Minibinder design against a Limnospira reverse transcriptase

The target is a reverse transcriptase from Limnospira, possibly a single domain of it.

Target sequence: MKGCKAHTEVIKGVIKQHKTAPQSALISKLNPSIKGWSNYYSGVVSSETFNKLDNIVWLMLRAWTVSRCRKVNYEKLGNYFQQGTVKLSNGKERHESWLFKTKDGFQLWKHN

Starting binder sequence: HMNISPDINRGSYLGRQYIRDGDLSMARDALDLLAFIARNVKSKKDKKLLKRQLKRVLKASKKKGKKTKKITKRLKKIIKKV

Computed backbone of the complex, before any changes:
């Protein structure tokens, strides 16, 4: 789907531009793109497609995180990924073990 | 105790898909994650899973041939360290 590929390239570009930036700056740039795209396509794109996009973002953010630390262990990965909840379209919440968010709770939006 | 096996499995799966698609930028991201896991894995069970999954990524990279030659070389180095 052409819309998904273009969206993925925007996200990739933002991450490339923020290799040394604080996590909050990266989230601040990504959230409007993810929110806008997800809202615009919510009636058209399947849950499976949203999950595929979230897997792509997951991989890029894992790579971004590990590239910042020469001697990263799994404990230090927890500085960037923490448990939390995602609000679903039906008003209910889903628990996630590894959300990309700052220590003070500024959280990256999920497509799904 | 963190459960590392989902990262191993998902990293391997996405790595293989991007290698097959010829998306070397995303394949490199997968290798960065898998190399990080290799440096950090402690349990024998997780090491065994990681080595098995890395061999699957290596097979996909070898099958793709000349285009992924550098990825193949890097994967061999990662496997040796596990």
């Amino acid at each position: 789907m052409k819309g998904c590929k273009a969206h993925t390239e925007v996200i990739k570009g933002v991450i490339k531009q923020h290799k040394t930036a604080p996590q909050s700056a990266l989230i601040s740039k990504l959230n409007p793109s993810i929110k806008g795209w997800s809202n615009y396509y919510s009636g058209v794109v399947s849950s499976e497609t949203f999950n595929k996009l979230d897997n792509i973002v997951w991989l890029m953010l894992r790579a971004w995180t590990v590239s910042r630390c020469r001697k990263v262990n799994y404990e230090k990965l927890g500085n960037y990924f923490q448990q939390g909840t995602v609000k679903l379209s039906n008003g209910k919440e889903r628990h996630e073990s590894w959300l990309f968010k700052t220590k003070d709770g500024f959280q990256l939006w999920k497509h799904n | 105790h963190m459960n590392i096996s989902p990262d191993i499995n998902r990293g391997s799966y996405l790595g293989r898909q991007y290698i097959r698609d010829g998306d070397l930028s995303m394949a490199r991201d997968a290798l960065d994650l898998l190399a990080f896991i290799a440096r950090n894995v402690k349990s024998k069970k997780d090491k065994k899973l990681l080595k098995r999954q890395l061999k699957r990524v290596l097979k996909a990279s070898k099958k793709k041939g000349k285009k992924t030659k550098k990825i193949t070389k890097r994967l061999k180095k990662i496997i040796k360290k596990v």

All structures and all effects of sequence changes described here are computed predictions, not measurements.

The first design, Leu33→Phe + Phe36→Tyr, looks like a step backward in predicted binding. Both positions are in the binder's second helix. Phe33 rests against target Trp58 and Arg62, as the leucine does. Phe36 reaches target Val66, Val72, Asn73, Tyr74 and Leu77, whereas Tyr36 keeps only the valines. The added hydroxyl may suit this largely nonpolar site poorly, though the two changes are not separated. The starting sequence remains the template, the best design so far, on which the next change is made.

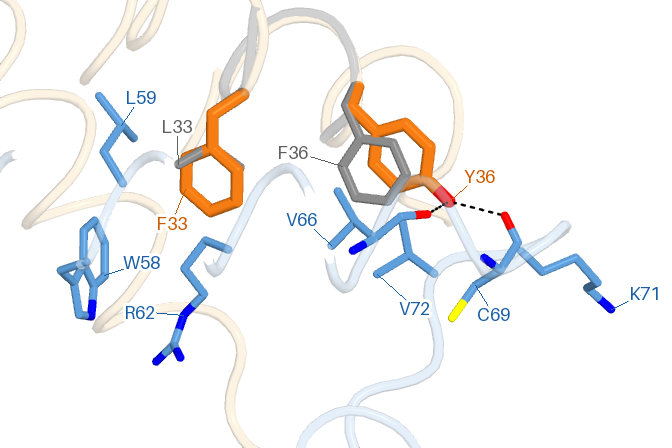
Leu33→Phe + Phe36→Tyr near target Trp58, Arg62, Val66 and Val72, with the old binder laid onto the new pose, old side chains gray, new ones orange and target residues blue. Each close-up shows one of several predicted models, with close polar atoms joined by dashes; a bond that most other predictions lack is treated as absent in the text.

Asp7→Phe + Asp32→Glu brings a large predicted loss. In the first helix, Asp7 forms a salt bridge with target Arg62, hydrogen-bonds to Tyr74 and lies against Trp58, while Asp32 in the second helix only grazes target Val66. The variant cannot be placed reliably on the target. Phenylalanine can make neither of the aspartate's polar bonds, so it is the likelier cause.

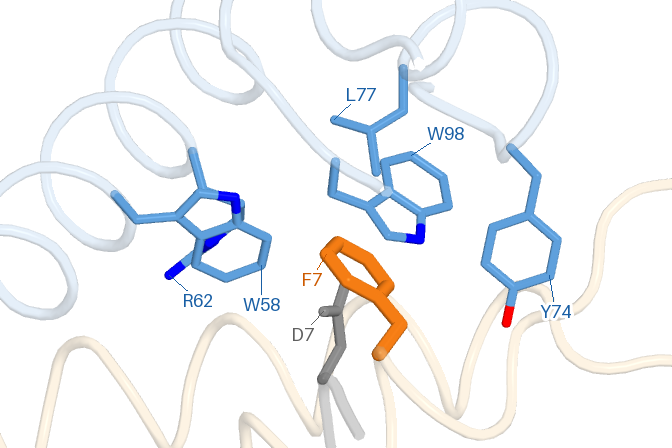
Asp7→Phe with target Trp58, Arg62 and Tyr74.

Modelling Met26→Gly + Leu33→Phe suggests much poorer binding. Met26, early in the second helix, covers target Lys12, Leu59 and Met60, and glycine leaves only a faint touch on Lys12. Phe33 adds target Leu59 to its neighbors, but binder Ala30 loses that same residue. Uncovering a hydrophobic patch is a plausible cost, as is putting flexible glycine in a helix.

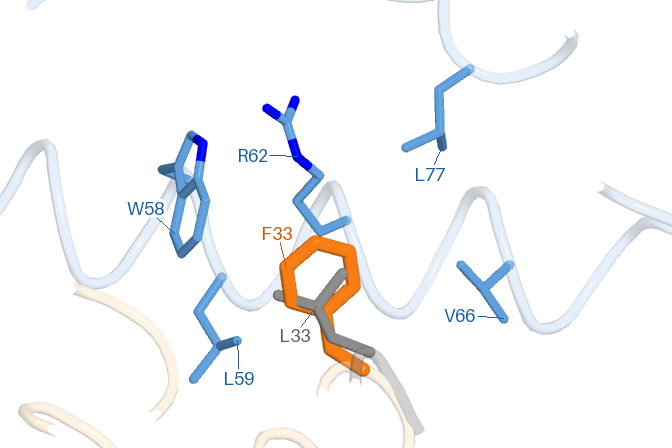
Leu33→Phe with target Trp58, Leu59 and Arg62.

Arg10→Tyr + Ala30→Gly, when placed in the template, shifts predicted binding sharply for the worse. Arg10 in the first helix lies against target Trp58, and Ala30 in the second against target Leu59. No dependable complex emerges, so the new contacts are unknown. Either the rigid ring or the missing methyl group could be responsible.

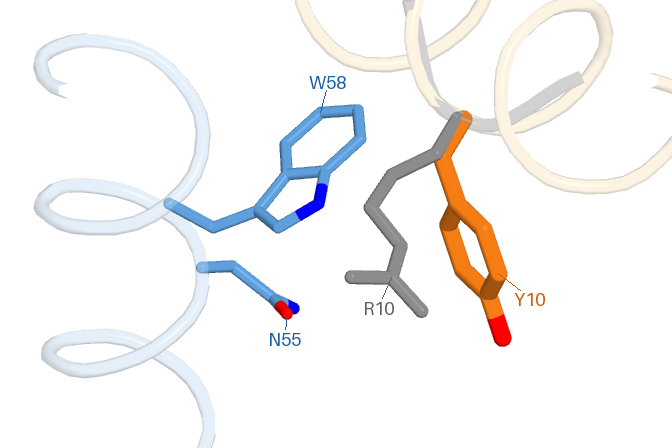
Arg10→Tyr near target Asn55 and Trp58, with the variant laid onto the earlier pose.

Against the template, Tyr18→His is predicted to be stronger. Tyr18, late in the first helix, leans on target Leu59, while the histidine only brushes Ile56 and Leu59. A smaller, more polar ring may sit more easily at this edge of the interface, but the contacts do not explain the gain. His18 is carried forward in the new template.

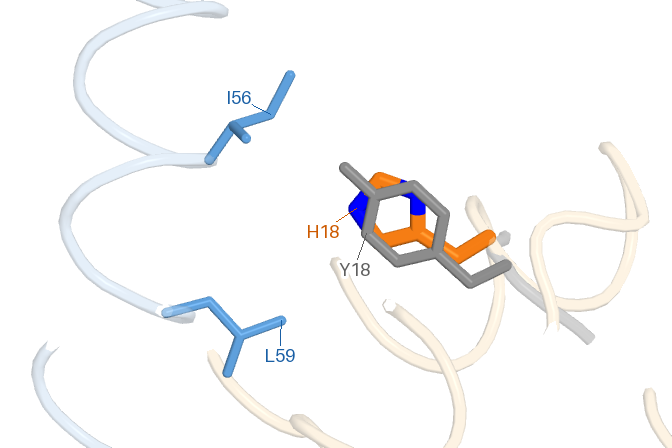
Tyr18→His with target Ile56 and Leu59.

The Ala30→Phe variant is expected to bind much worse. Alanine touches only target Leu59, and the ring extends to Met60 and Ala63, but the binder shifts. Its His18 gains a hydrogen bond to target Lys12, its Arg10 moves from Trp58 to Leu59, and its Asp7 loses Tyr74 altogether. The helices apparently approach too closely here for a large side chain, so local packing comes at the expense of contacts farther away.

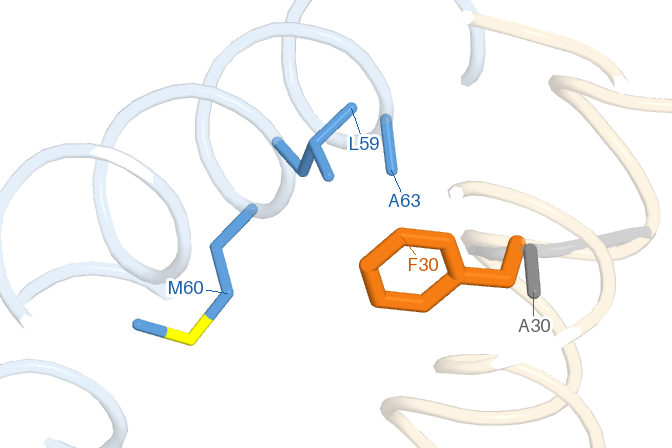
Ala30→Phe with target Leu59, Met60 and Ala63, with the old binder laid onto the new pose.

Arg10→Ala looks like a big step backward in the prediction. Alanine still touches target Trp58, and the binder even gains a salt bridge from Asp29 to target Lys12 and packing from His18 to target Ile56. The contacts therefore do not account for the loss. One possibility is that the long arginine side chain covers the tryptophan ring better than a methyl group can.

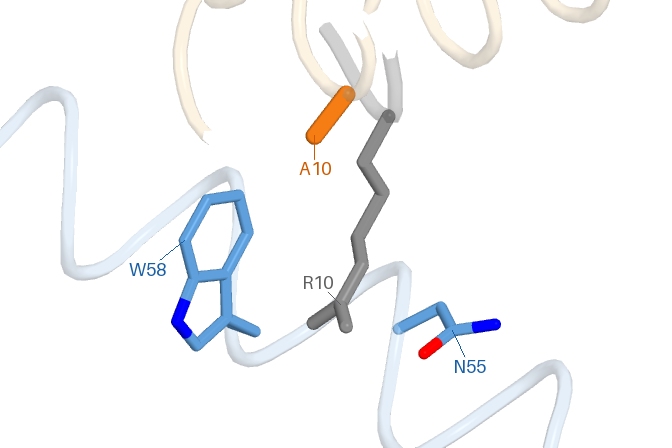
Arg10→Ala with target Asn55 and Trp58.

For Asp23→Tyr + Phe36→Leu, the computed consequence is a heavy loss, with no trustworthy placement on the target. Asp23, in the loop between the first two helices, makes only marginal contact with target Lys12. Phe36 fills the broad site around target Val66, Tyr74 and Leu77. Leucine is hydrophobic but may be too small to span it, although the loop change could also contribute.

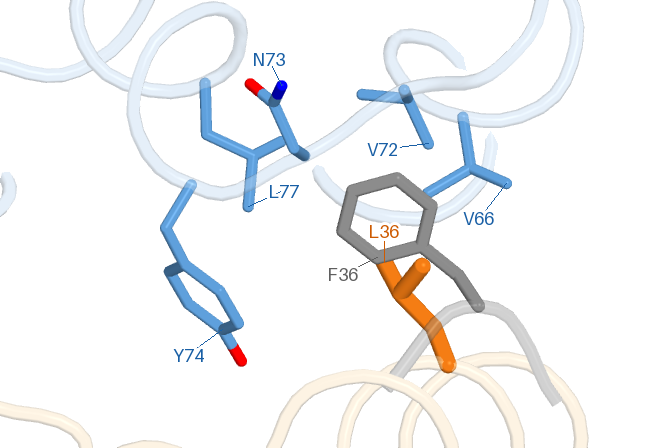
Phe36→Leu with target Val66, Val72, Asn73, Tyr74 and Leu77.

The calculation for Arg10→Gln + Asp23→Ile suggests far poorer binding, and again the complex is too uncertain to read. Glutamine shortens and neutralizes the side chain lying on target Trp58, while isoleucine removes a negative charge near target Lys12. The result agrees with a preference for arginine at binder position 10 without isolating it.

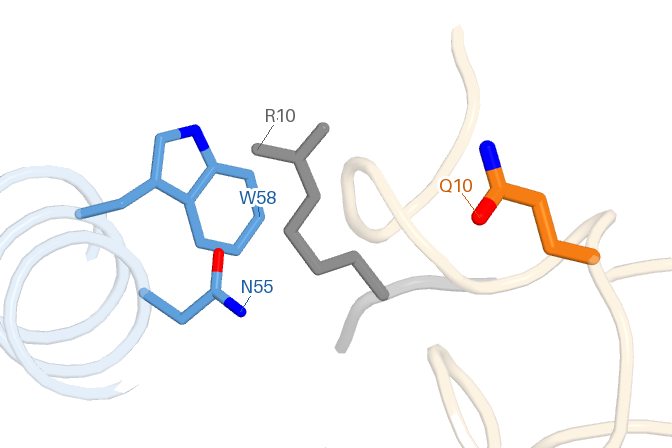
Arg10→Gln near target Asn55 and Trp58, with the variant laid onto the earlier pose.

Putting Ala35→Gly + Ile37→Leu into the template shifts predicted binding favorably. Both are in the second helix, where position 35 has no consistent target contact before or after. Ile37 hardly reaches target Tyr74, but Leu37 packs against it. Tyr74 also gains hydrogen bonds, one from the backbone of binder Asn3 and one between its own backbone and binder Asn40. Leucine branches farther from the main chain and may fit the ring better, though the credit belongs to the pair. Both changes join the template.

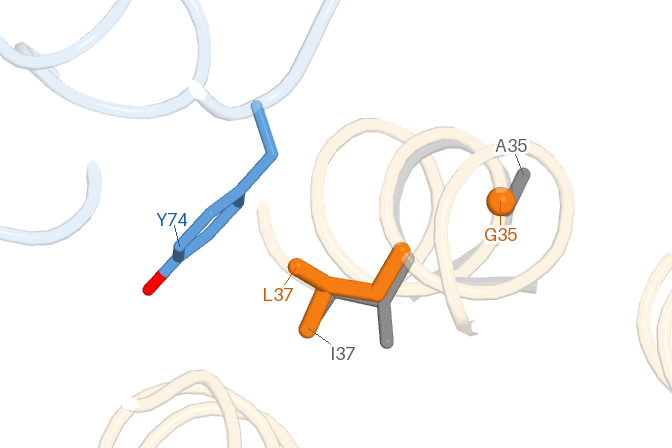
Ala35→Gly + Ile37→Leu with target Tyr74.

Ile4→Tyr comes out far weaker than the template in the model. Ile4, at the start of the first helix, also packs against target Tyr74, and with tyrosine there the binder finds no convincing position. The larger, polar-tipped ring probably crowds a spot where several binder residues already converge.

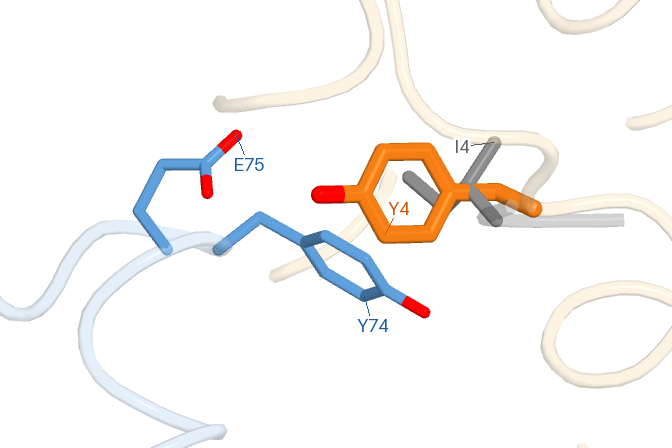
Ile4→Tyr near target Tyr74 and Glu75, with the variant laid onto the earlier pose.

The Arg10→Leu + Phe36→Asp variant is predicted to bind much worse and gives no reliable structure of the complex. In this template, Arg10 hydrogen-bonds to target Asn55 as well as lying on Trp58, and leucine cannot make that bond. Aspartate replaces the ring beside target Val66, Val72 and Leu77 with a small charged group, which would be costly to bury. Either change might suffice.

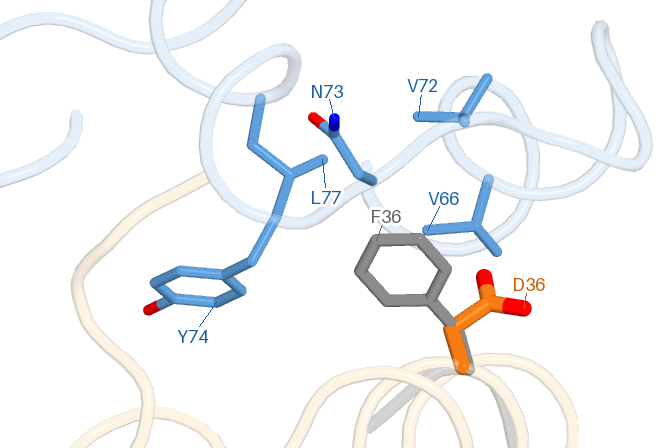
Phe36→Asp near target Val66, Val72, Tyr74 and Leu77, with the variant laid onto the earlier pose.

Ser25→Asp + Phe36→His looks like a setback for predicted binding. Ser25, in the second helix, hydrogen-bonds to target Lys12, whereas aspartate only skims Lys12 and Lys16 despite its complementary charge. His36 retains target Val66 and Val72 but gives up Asn73, Tyr74 and Leu77, just as Tyr36 does. This repeated pattern suggests that a polar ring engages only part of the site.

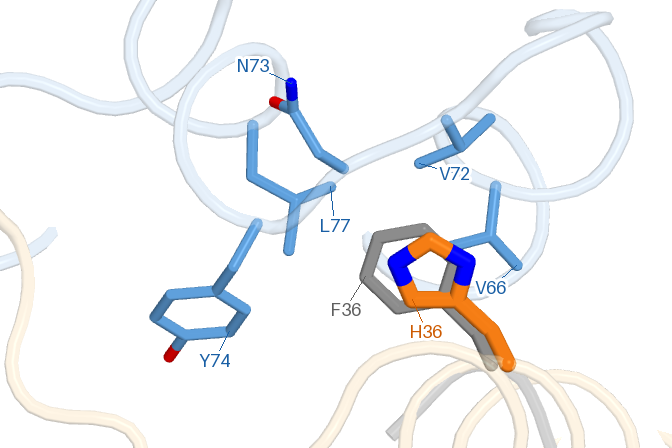
Phe36→His with target Val66, Val72, Asn73, Tyr74 and Leu77.

Met26→Phe + Leu37→Ile produces a large computed loss. Met26 here contacts target Ile56, Leu59 and Met60, and phenylalanine trades Leu59 for Thr8. Binder Asp29 moves from target Ala63 to Leu59, which Ala30 no longer reaches. Restoring Ile37 loosens the contact with target Tyr74, and the backbone hydrogen bond from binder Asn3 disappears. That fits a role for Leu37, but the bulky Phe26 may share the blame.

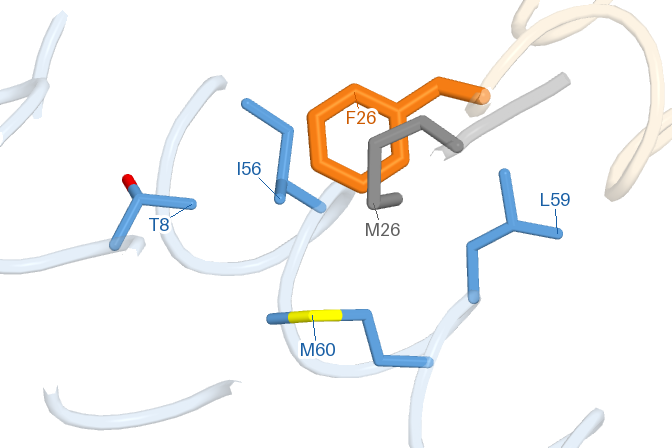
Met26→Phe with target Thr8, Ile56, Leu59 and Met60.

Modelling Asp7→Ser + Asp29→Glu points to much poorer binding. Serine loses the salt bridge to target Arg62, the hydrogen bond to Tyr74 and the packing on Trp58, and only just reaches Trp98. Glu29 adds target Leu59 to the Ala63 contact. The binder shifts, separating its Asn3 from Tyr74, Leu14 from Trp58 and Ser25 from the hydrogen bond with Lys12. The aspartate at position 7 seems to help hold the whole arrangement in register.

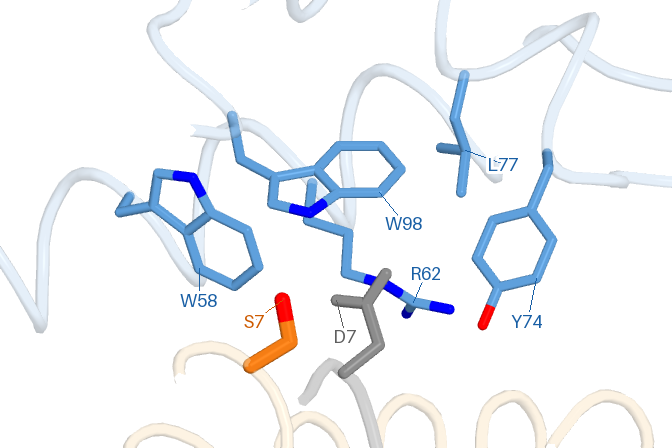
Asp7→Ser with target Trp58, Arg62, Tyr74 and Trp98.

Asp7→Trp, on its own in the template, moves predicted binding steeply downward. The indole packs against target Trp58, Leu77 and Trp98, but the bonds to Arg62 and Tyr74 are gone. Binder Asn3, Leu14 and Ser25 lose the same interactions as in the serine design. Small and large neutral replacements thus behave alike, which suggests that the carboxylate matters more than added hydrophobic surface.

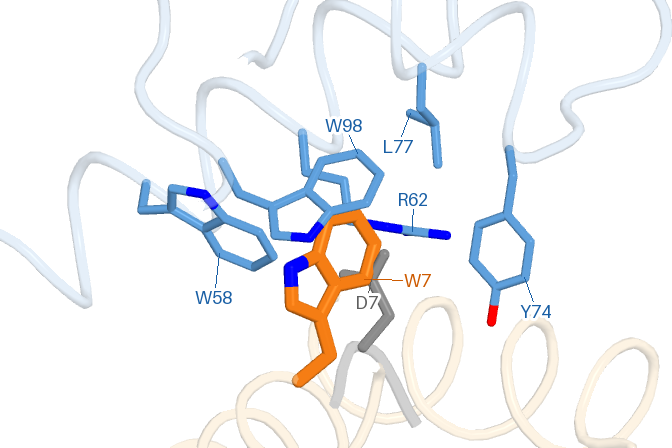
Asp7→Trp with target Trp58, Arg62, Tyr74, Leu77 and Trp98.

Compared with the template, Pro6→Ala + Met26→Leu is stronger in the prediction. Position 6, in the first helix, has no regular target contact as either residue. Leu26 keeps target Ile56 and Met60 and exchanges Leu59 for Lys12, while binder Asp29 picks up Leu59. Near the binder's N-terminus, Met2 gains target Leu77 and the Ile4 backbone hydrogen-bonds to Tyr74. Removing proline may let this segment settle, and leucine may suit its patch, but their contributions are not separable. Both changes enter the template.

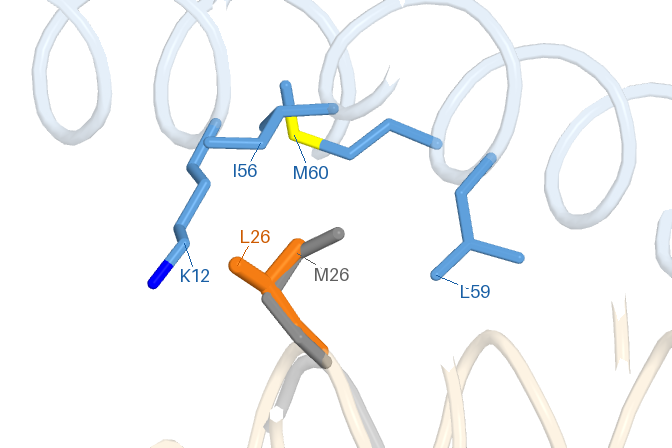
Met26→Leu with target Lys12, Ile56, Leu59 and Met60.

The Asp7→Glu + Arg10→Ala variant is expected to bind worse. Glutamate keeps the salt bridge to target Arg62 and the packing on Tyr74, but not the hydrogen bond to that tyrosine. Ala10 touches target Trp58 and Trp98 and cannot bond to Asn55. Elsewhere, binder Ala6 gains Trp98 and Asp29 pairs with Lys12, while Met2 loses Tyr74 and Asn40 loses Asn73. The drop is milder than for Arg10→Ala alone, but the templates differ, so glutamate cannot be credited with that. Neither change is kept.

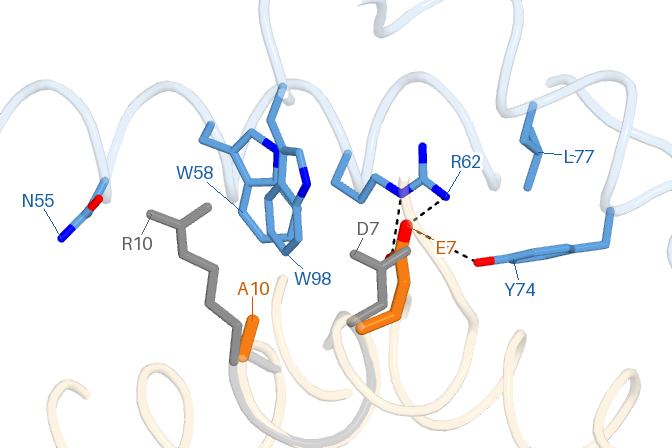
Asp7→Glu + Arg10→Ala with target Asn55, Trp58, Arg62, Tyr74 and Trp98.

The best design overall carries Pro6→Ala + Tyr18→His + Met26→Leu + Ala35→Gly + Ile37→Leu. It is predicted to bind far better than the starting sequence, with a confidently modelled interface.

Final binder sequence: HMNISADINRGSYLGRQHIRDGDLSLARDALDLLGFLARNVKSKKDKKLLKRQLKRVLKASKKKGKKTKKITKRLKKIIKKV

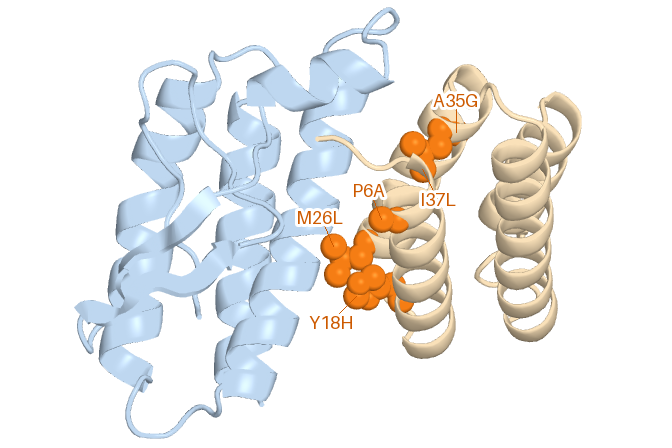
The whole final complex, with the target pale blue, the binder pale orange and the side chains that differ from the start as orange spheres.

The predictions favor a binder that surrounds target Tyr74 and lays two helices along the target helix bearing Trp58, Leu59 and Arg62. Around Tyr74, binder Met2, Ile4 and Leu37 supply nonpolar packing, while Asn40 and the backbone at Asn3 and Ile4 supply hydrogen bonds. Binder position 7 does best as aspartate, which bonds to both Arg62 and Tyr74, and position 10 as arginine, which lies on Trp58 and bonds to Asn55. Position 36 appears to need a nonpolar aromatic ring spanning target Val66, Val72, Tyr74 and Leu77, although every replacement there comes with a second change.

Along the rest of the target helix, the predictions favor moderate size: leucine at binder position 26 against Ile56 and Met60, alanine at 30 against Leu59, and histidine over tyrosine at 18. Binder Leu14 and Leu33 complete the packing around Trp58. The choices to avoid are large rings at positions 4, 7 and 30, removal of the charges at 7 or 10 and, less certainly, polar or smaller residues at 36 and glycine or phenylalanine at 26. Extra hydrophobic contact is not predicted to repay the loss of the hydrogen bonds around target Tyr74.